# Side-chain swaps in a minibinder against an IrrE N-terminal-like domain-containing protein

The target was an IrrE N-terminal-like domain-containing protein from Bacillota.

Target sequence: MIKNIVVELVKKYKTNCPFALAKELNINITYEPLGQTMGYYTKDFRIKFIHINQHLIKKERIFTCAHELGHAVVHTNVNTPFLKRHTLFSVAKIEREANTFAVELLLPDSTLQEYQEASLYTLADIAGIPKKLAELKKF

Starting binder sequence: MTIKERAEETLAILREQLDELEENAGGDPEEVDKLAGKIQSRIEGLIALLIKQKSPEFREVKEEVFSARDRFNALAMEIVEEWEAQ

No experiment stands behind the structures or binding outcomes described here; all are predictions.

## Contacts with the target's loops

The first variant combined two binder swaps, Asp33→Ser in helix 2 and Glu63→Ile in helix 3. Asp33 had rested against target His86 and Thr87 and hydrogen-bonded to the backbone of Thr87 and Leu88, while Glu63 had touched target loop residues Leu34 and Gly35. Predicted binding dropped sharply, and the starting design was kept. Ser33 only grazed target Leu88, Ile63 retained only Leu34, and binder Asp70 lost its hydrogen bond to target Thr37. Losing the backbone bonds of Asp33 was a plausible cause, although the effects of the two swaps could not be separated.

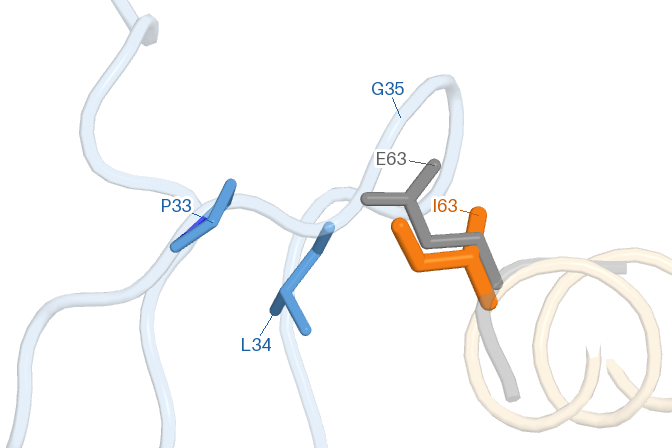
Glu63→Ile beside target Pro33, Leu34 and Gly35, with the old side chain in gray, the new one in orange and target residues in blue. Dashes in these pictures mark polar contacts in a single prediction; only those that persist from model to model count as bonds in the text.

Glu63→Gln removed the charge from the binder side chain beside target Leu34 and Gly35. In predicted binding, this variant roughly matched the best design so far and was not adopted. Gln63 stayed against Leu34 and traded the Gly35 contact for a hydrogen bond to the backbone of target Pro33. A negative charge therefore seemed dispensable here.

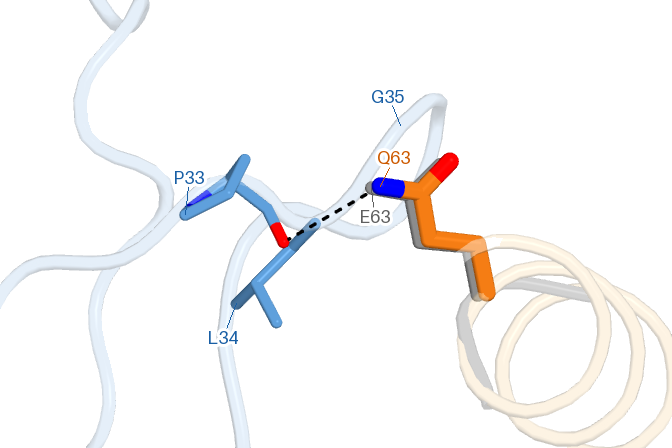
Glu63→Gln with target Pro33, Leu34 and Gly35.

Asp70→Thr replaced a helix 3 residue that lay against target Thr37 and hydrogen-bonded to it. Binding was expected to be weaker than that of the best design so far, so Asp70 stayed. Thr70 scarcely reached Thr37, and binder Ile51 lost contact with target Tyr40. The hydroxyl of threonine probably sat too close to the binder backbone to substitute for the carboxylate.

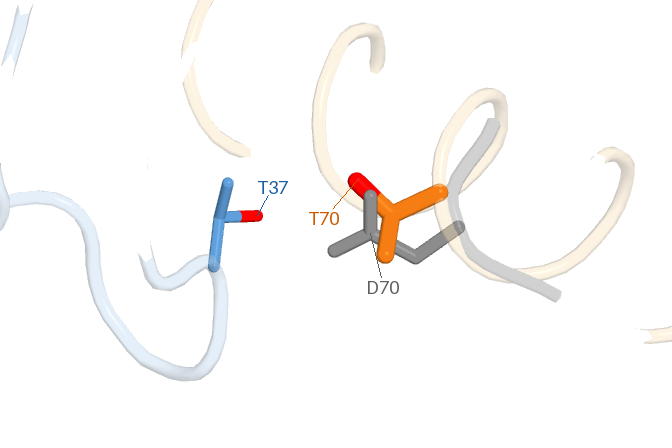
Asp70→Thr with target Thr37.

## Helix 3 against the target's helix, strand and loop

Ala76→Leu enlarged a binder side chain that touched Val91 in the target's helix. The predicted outcome was, in short, much worse, and the swap was discarded. The variant could not be placed on the target with confidence, leaving no contacts to interpret. One explanation was that the helices approached too closely here to admit leucine.

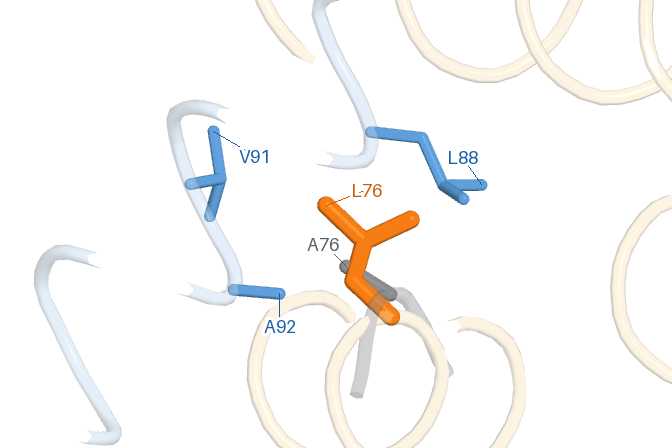
Ala76→Leu with target Leu88, Val91 and Ala92.

Phe66→His and Arg69→Glu were made together in helix 3. Phe66 had lain against target Thr37 and Tyr40, and Arg69 had hydrogen-bonded to the backbone of Gly39 in the target's strand. Computed binding fell steeply, and neither swap was kept. The binder shifted: His66 touched only Tyr40, Glu69 had no lasting contact, and Ile51 left target Tyr40 and Thr42. Glutamate cannot donate a hydrogen bond to a backbone carbonyl, and histidine is less hydrophobic than phenylalanine, so either swap could have contributed.

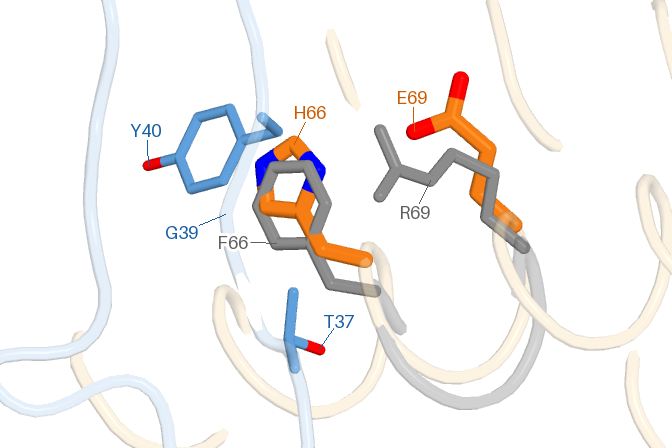
Phe66→His and Arg69→Glu with target Thr37, Gly39 and Tyr40.

The next variant paired Glu63→Arg, at the contact with target Leu34 and Gly35, with Arg69→Leu, at the hydrogen bond to target Gly39. It was predicted to underperform the best design so far by a wide margin and was set aside. No reliable bound arrangement emerged. The positive charge beside the loop, the missing hydrogen-bond donor, or both may have been responsible.

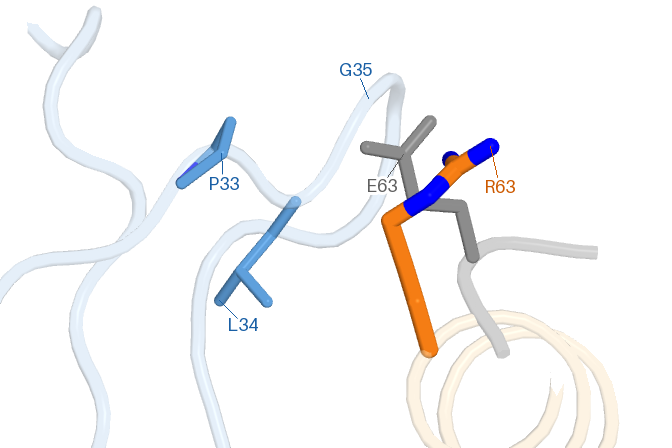
Glu63→Arg with target Pro33, Leu34 and Gly35.

Ala76→Tyr put an aromatic ring where the binder had presented a methyl group to target Val91. Expected binding was far weaker than for the best design so far, and alanine was retained. The position of the binder was again uncertain. Together with the leucine result, this suggested a space too tight for bulky side chains, whether aliphatic or aromatic.

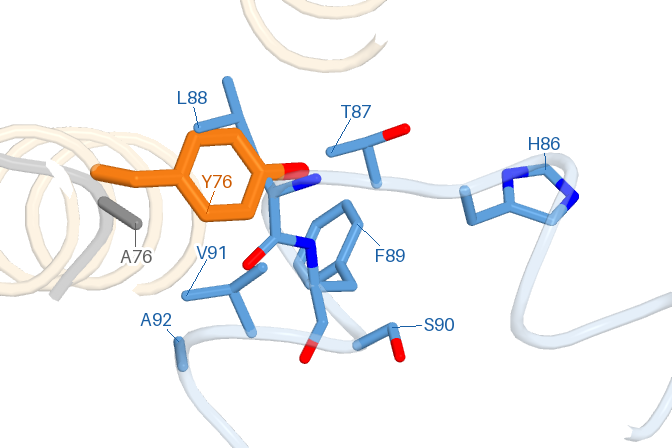
The Ala76→Tyr variant laid onto the earlier design's pose, with target residues His86 through Ala92.

Phe72→Val shortened another helix 3 residue that rested on target Val91. Put briefly, the prediction was much worse, and Phe72 remained. Val72 made no persistent contact with the target. In helix 2, Gln40 gained a contact with target His86, but Asp33 lost both His86 and its bond to the Thr87 backbone, and Ala36 lost Thr87. The phenyl ring thus appeared both to cover Val91 and to help seat helix 2 on the target.

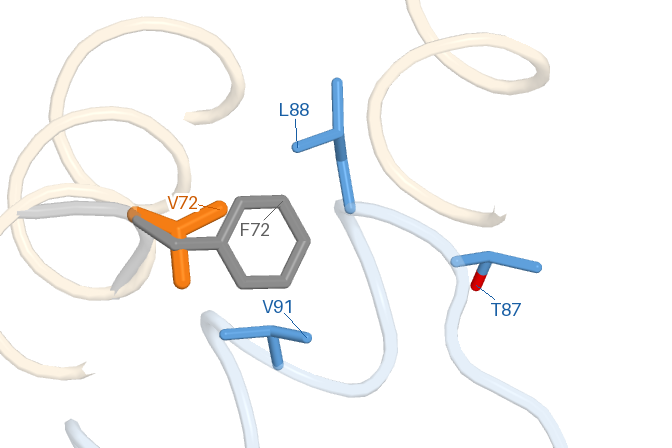
Phe72→Val with target Thr87, Leu88 and Val91.

Arg59→Ser removed a long helix 3 side chain that leaned on target Pro33. Predicted binding stayed about level, and the swap was not carried forward. Ser59 had no stable partner on the target, which implied that the proline contact contributed little.

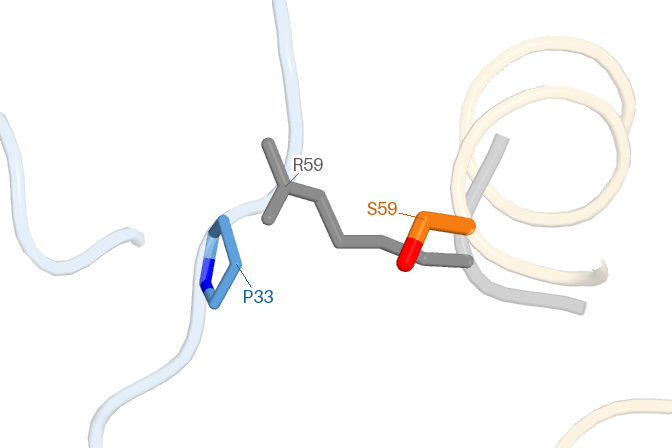
Arg59→Ser with target Pro33.

## Helix 2 beside target Thr87

Gln40→Lys changed a helix 2 residue that only brushed target Thr87 and Val91. The variant outperformed the starting design in predicted binding and became the best design so far. Lys40 settled against both residues, while binder Ile51 lost its contact with target Thr42. No salt bridge was seen for the lysine, so the gain may have come from its methylene chain covering the methyl groups of threonine and valine.

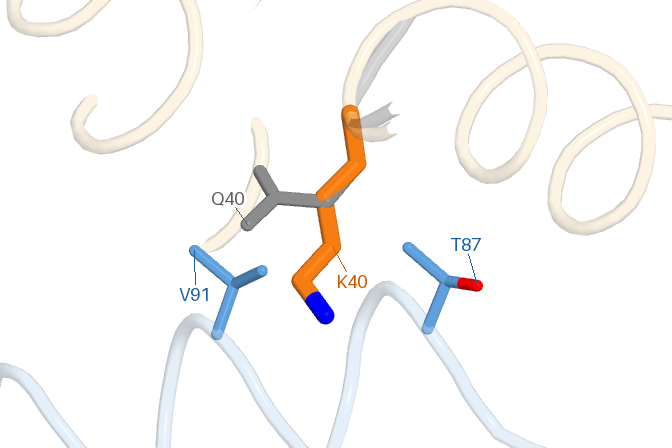
Gln40→Lys with target Thr87 and Val91.

With Lys40 in place, Ala36→Gly deleted the binder methyl group that touched target Thr87 and Leu88. Binding was expected to be on par with the best design so far, and Ala36 was kept. Gly36 made only glancing contact with those residues, while binder Phe72 gained a contact with Leu88, possibly offsetting the loss.

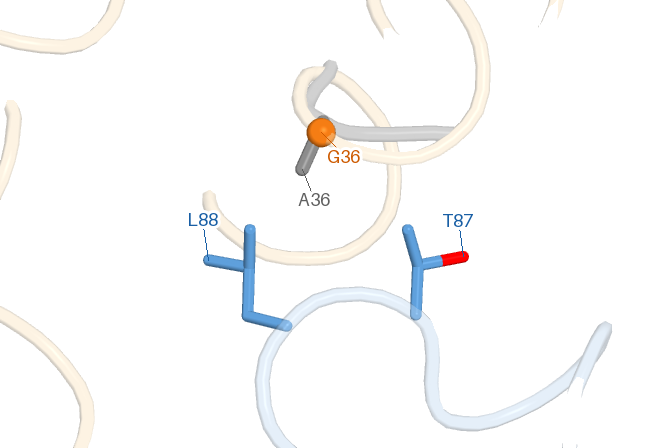
Ala36→Gly with target Thr87 and Leu88.

## The target loop from Pro33 to Thr37

Asp70→Ser revisited the binder residue hydrogen-bonded to target Thr37. The computed result was, in sum, far worse, and the swap was rejected. Ser70 hardly touched Thr37. Although binder Ser67 gained a backbone hydrogen bond to that residue, Glu63 lost target Gly35 and Arg69 lost its bond to target Gly39. As with threonine, a short hydroxyl side chain seemed unable to replace the reach or charge of aspartate.

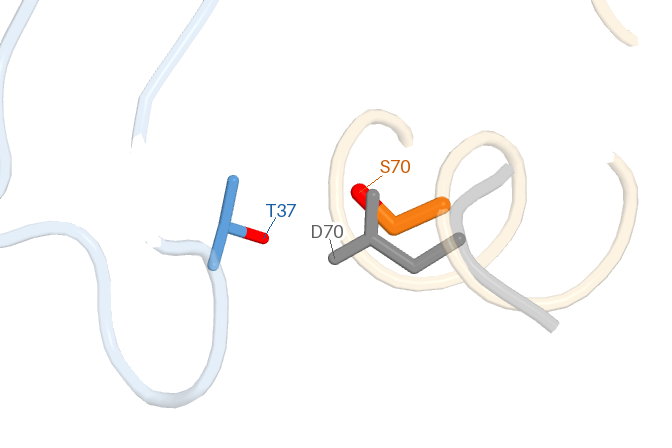
Asp70→Ser with target Thr37.

Glu63→Lys reversed the charge of the binder residue lying along target Leu34 and Gly35. Modelled binding dropped greatly, so glutamate stayed. Lys63 touched target Pro33 and Leu34, and Ile51 regained target Thr42, but Arg59 lost Pro33 and Phe66 lost target Thr37. Since neutral glutamine had been tolerated, the added positive charge was the likelier problem, perhaps through repulsion from nearby binder Arg59 and Lys62.

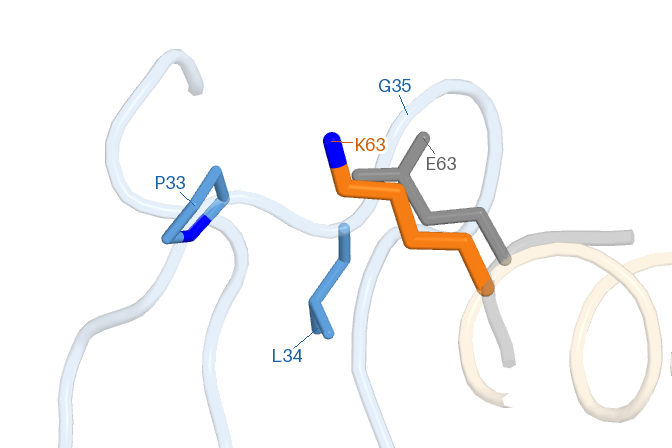
Glu63→Lys with target Pro33, Leu34 and Gly35.

Arg59→Asn and Phe66→Ala were then combined; the arginine had touched target Pro33, and the phenylalanine target Thr37 and Tyr40. The pair fell far short of the best design so far in predicted binding and was dropped. Asn59 still met Pro33, but Ala66 kept only Thr37, and Arg69 lost its bond to target Gly39. Contacts gained by binder Ile51, Glu63 and Ser67 evidently did not compensate. The earlier tolerance of serine at position 59 pointed toward the missing ring, although Phe66→Ala was never tested alone.

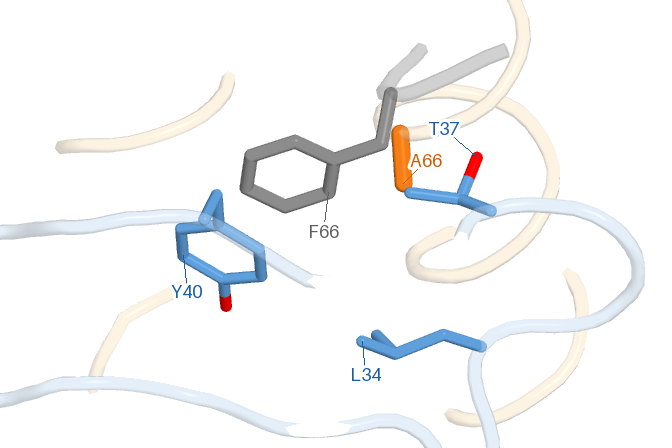
Phe66→Ala with target Leu34, Thr37 and Tyr40.

## Target Tyr40 and the wider interface

Ile51→Val in helix 2 was paired with Ser67→Ala in helix 3. By this stage Ile51 had no consistent target contact, and Ser67 only skimmed target Thr37. Binding was expected to be stronger than that of the best design so far, and both swaps were carried forward. Val51 rested against target Tyr40, binder Lys62 gained a hydrogen bond to the same tyrosine, and Ala67 remained marginal at Thr37. Valine may have allowed a closer fit around the ring, and alanine may have stabilized helix 3, but neither could be credited alone.

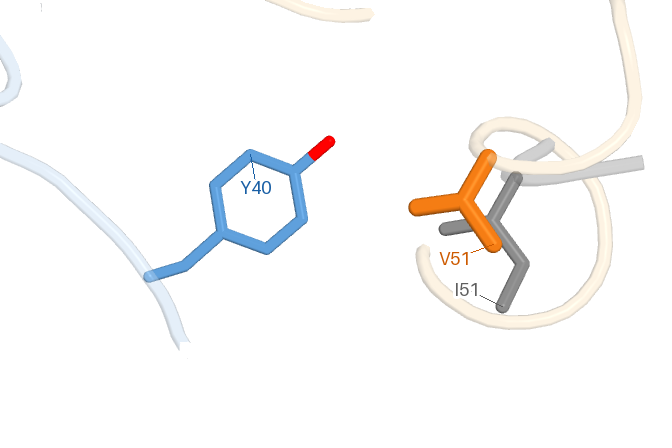
Ile51→Val with target Tyr40.

On that background, Lys40→Glu and Glu63→Asp were introduced together. Binder Lys40 had covered target Thr87 and Val91, and Glu63 had touched target Leu34 and Gly35. In a word, the prediction was worse, and neither swap was retained. Glu40 kept Thr87 but lost Val91, Asp63 preserved both loop contacts, and the bond between binder Lys62 and target Tyr40 disappeared. Reduced coverage of Val91 would fit the earlier benefit of lysine, although the shorter acid at position 63 could also have mattered.

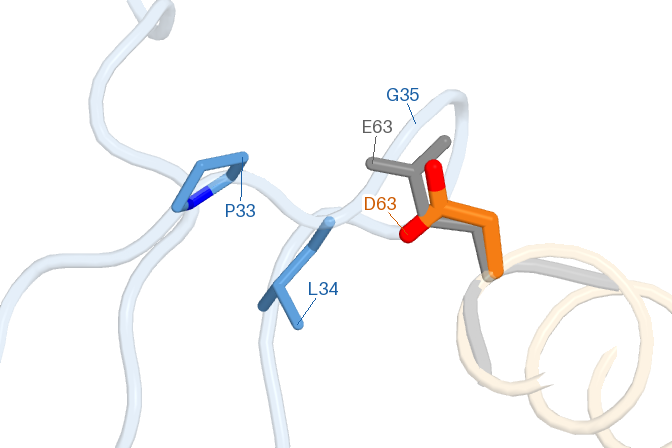
Glu63→Asp with target Pro33, Leu34 and Gly35.

Val51→Ala and Lys52→Arg altered adjacent helix 2 residues, of which Val51 touched target Tyr40 and Lys52 had no regular partner. Predicted binding declined, and the best design so far was unchanged. Neither new side chain held a contact with the target. Alanine was probably too short to reach the tyrosine, though an effect of the arginine could not be excluded.

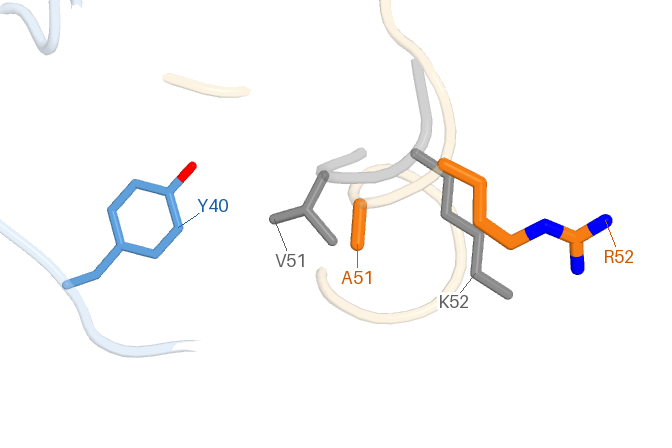
Val51→Ala and Lys52→Arg with target Tyr40.

## The complete interface

The best design overall carried Gln40→Lys, Ile51→Val and Ser67→Ala. Its predicted binding was far better than that of the starting design, and its interface was modelled with confidence.

Final binder sequence: MTIKERAEETLAILREQLDELEENAGGDPEEVDKLAGKIKSRIEGLIALLVKQKSPEFREVKEEVFAARDRFNALAMEIVEEWEAQ

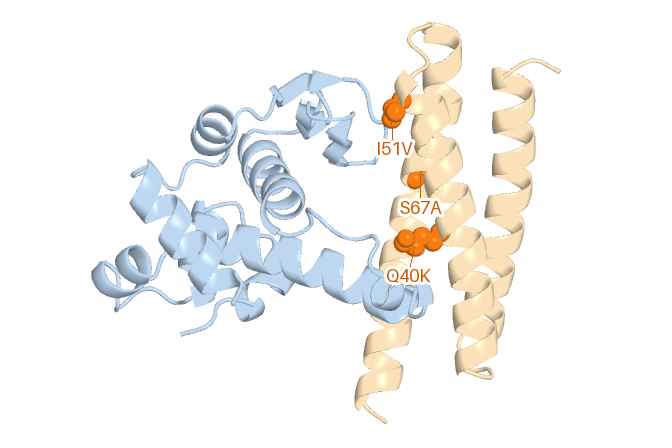
The final complex, with the target in pale blue, the binder in pale orange and the side chains changed by Gln40→Lys, Ile51→Val and Ser67→Ala as orange spheres.

The predictions favored a binder that engaged two regions of the target. Along the target helix, they favored Asp33 to accept backbone hydrogen bonds from Thr87 and Leu88, the long chain of Lys40 across Thr87 and Val91, and a large Phe72 together with a small Ala76 against Val91. Binder Asn73, Met77, Ile79, Val80 and Trp83 extended this largely hydrophobic surface over target Leu88, Phe89, Val91, Ala92 and Glu95, and Glu84 formed a salt bridge with target Arg96, although none of these positions was varied.

At the target's loop and strands, the predictions favored Asp70 as a hydrogen-bond partner for Thr37. They also supported an aromatic Phe66 spanning target Thr37 and Tyr40, Arg69 as a donor to the target Gly39 backbone, and a compact hydrophobic Val51 against Tyr40, but that evidence came only from paired swaps. Binder Lys62 completed this region by hydrogen-bonding to Tyr40 and forming a salt bridge with target Glu32.

Glycine at binder position 36, serine at 59 and glutamine at 63 made little predicted difference. The predictions argued most directly against bulky side chains at 76, shrinking the ring at 72 to valine, short hydroxyl side chains at 70 and a positive charge at 63.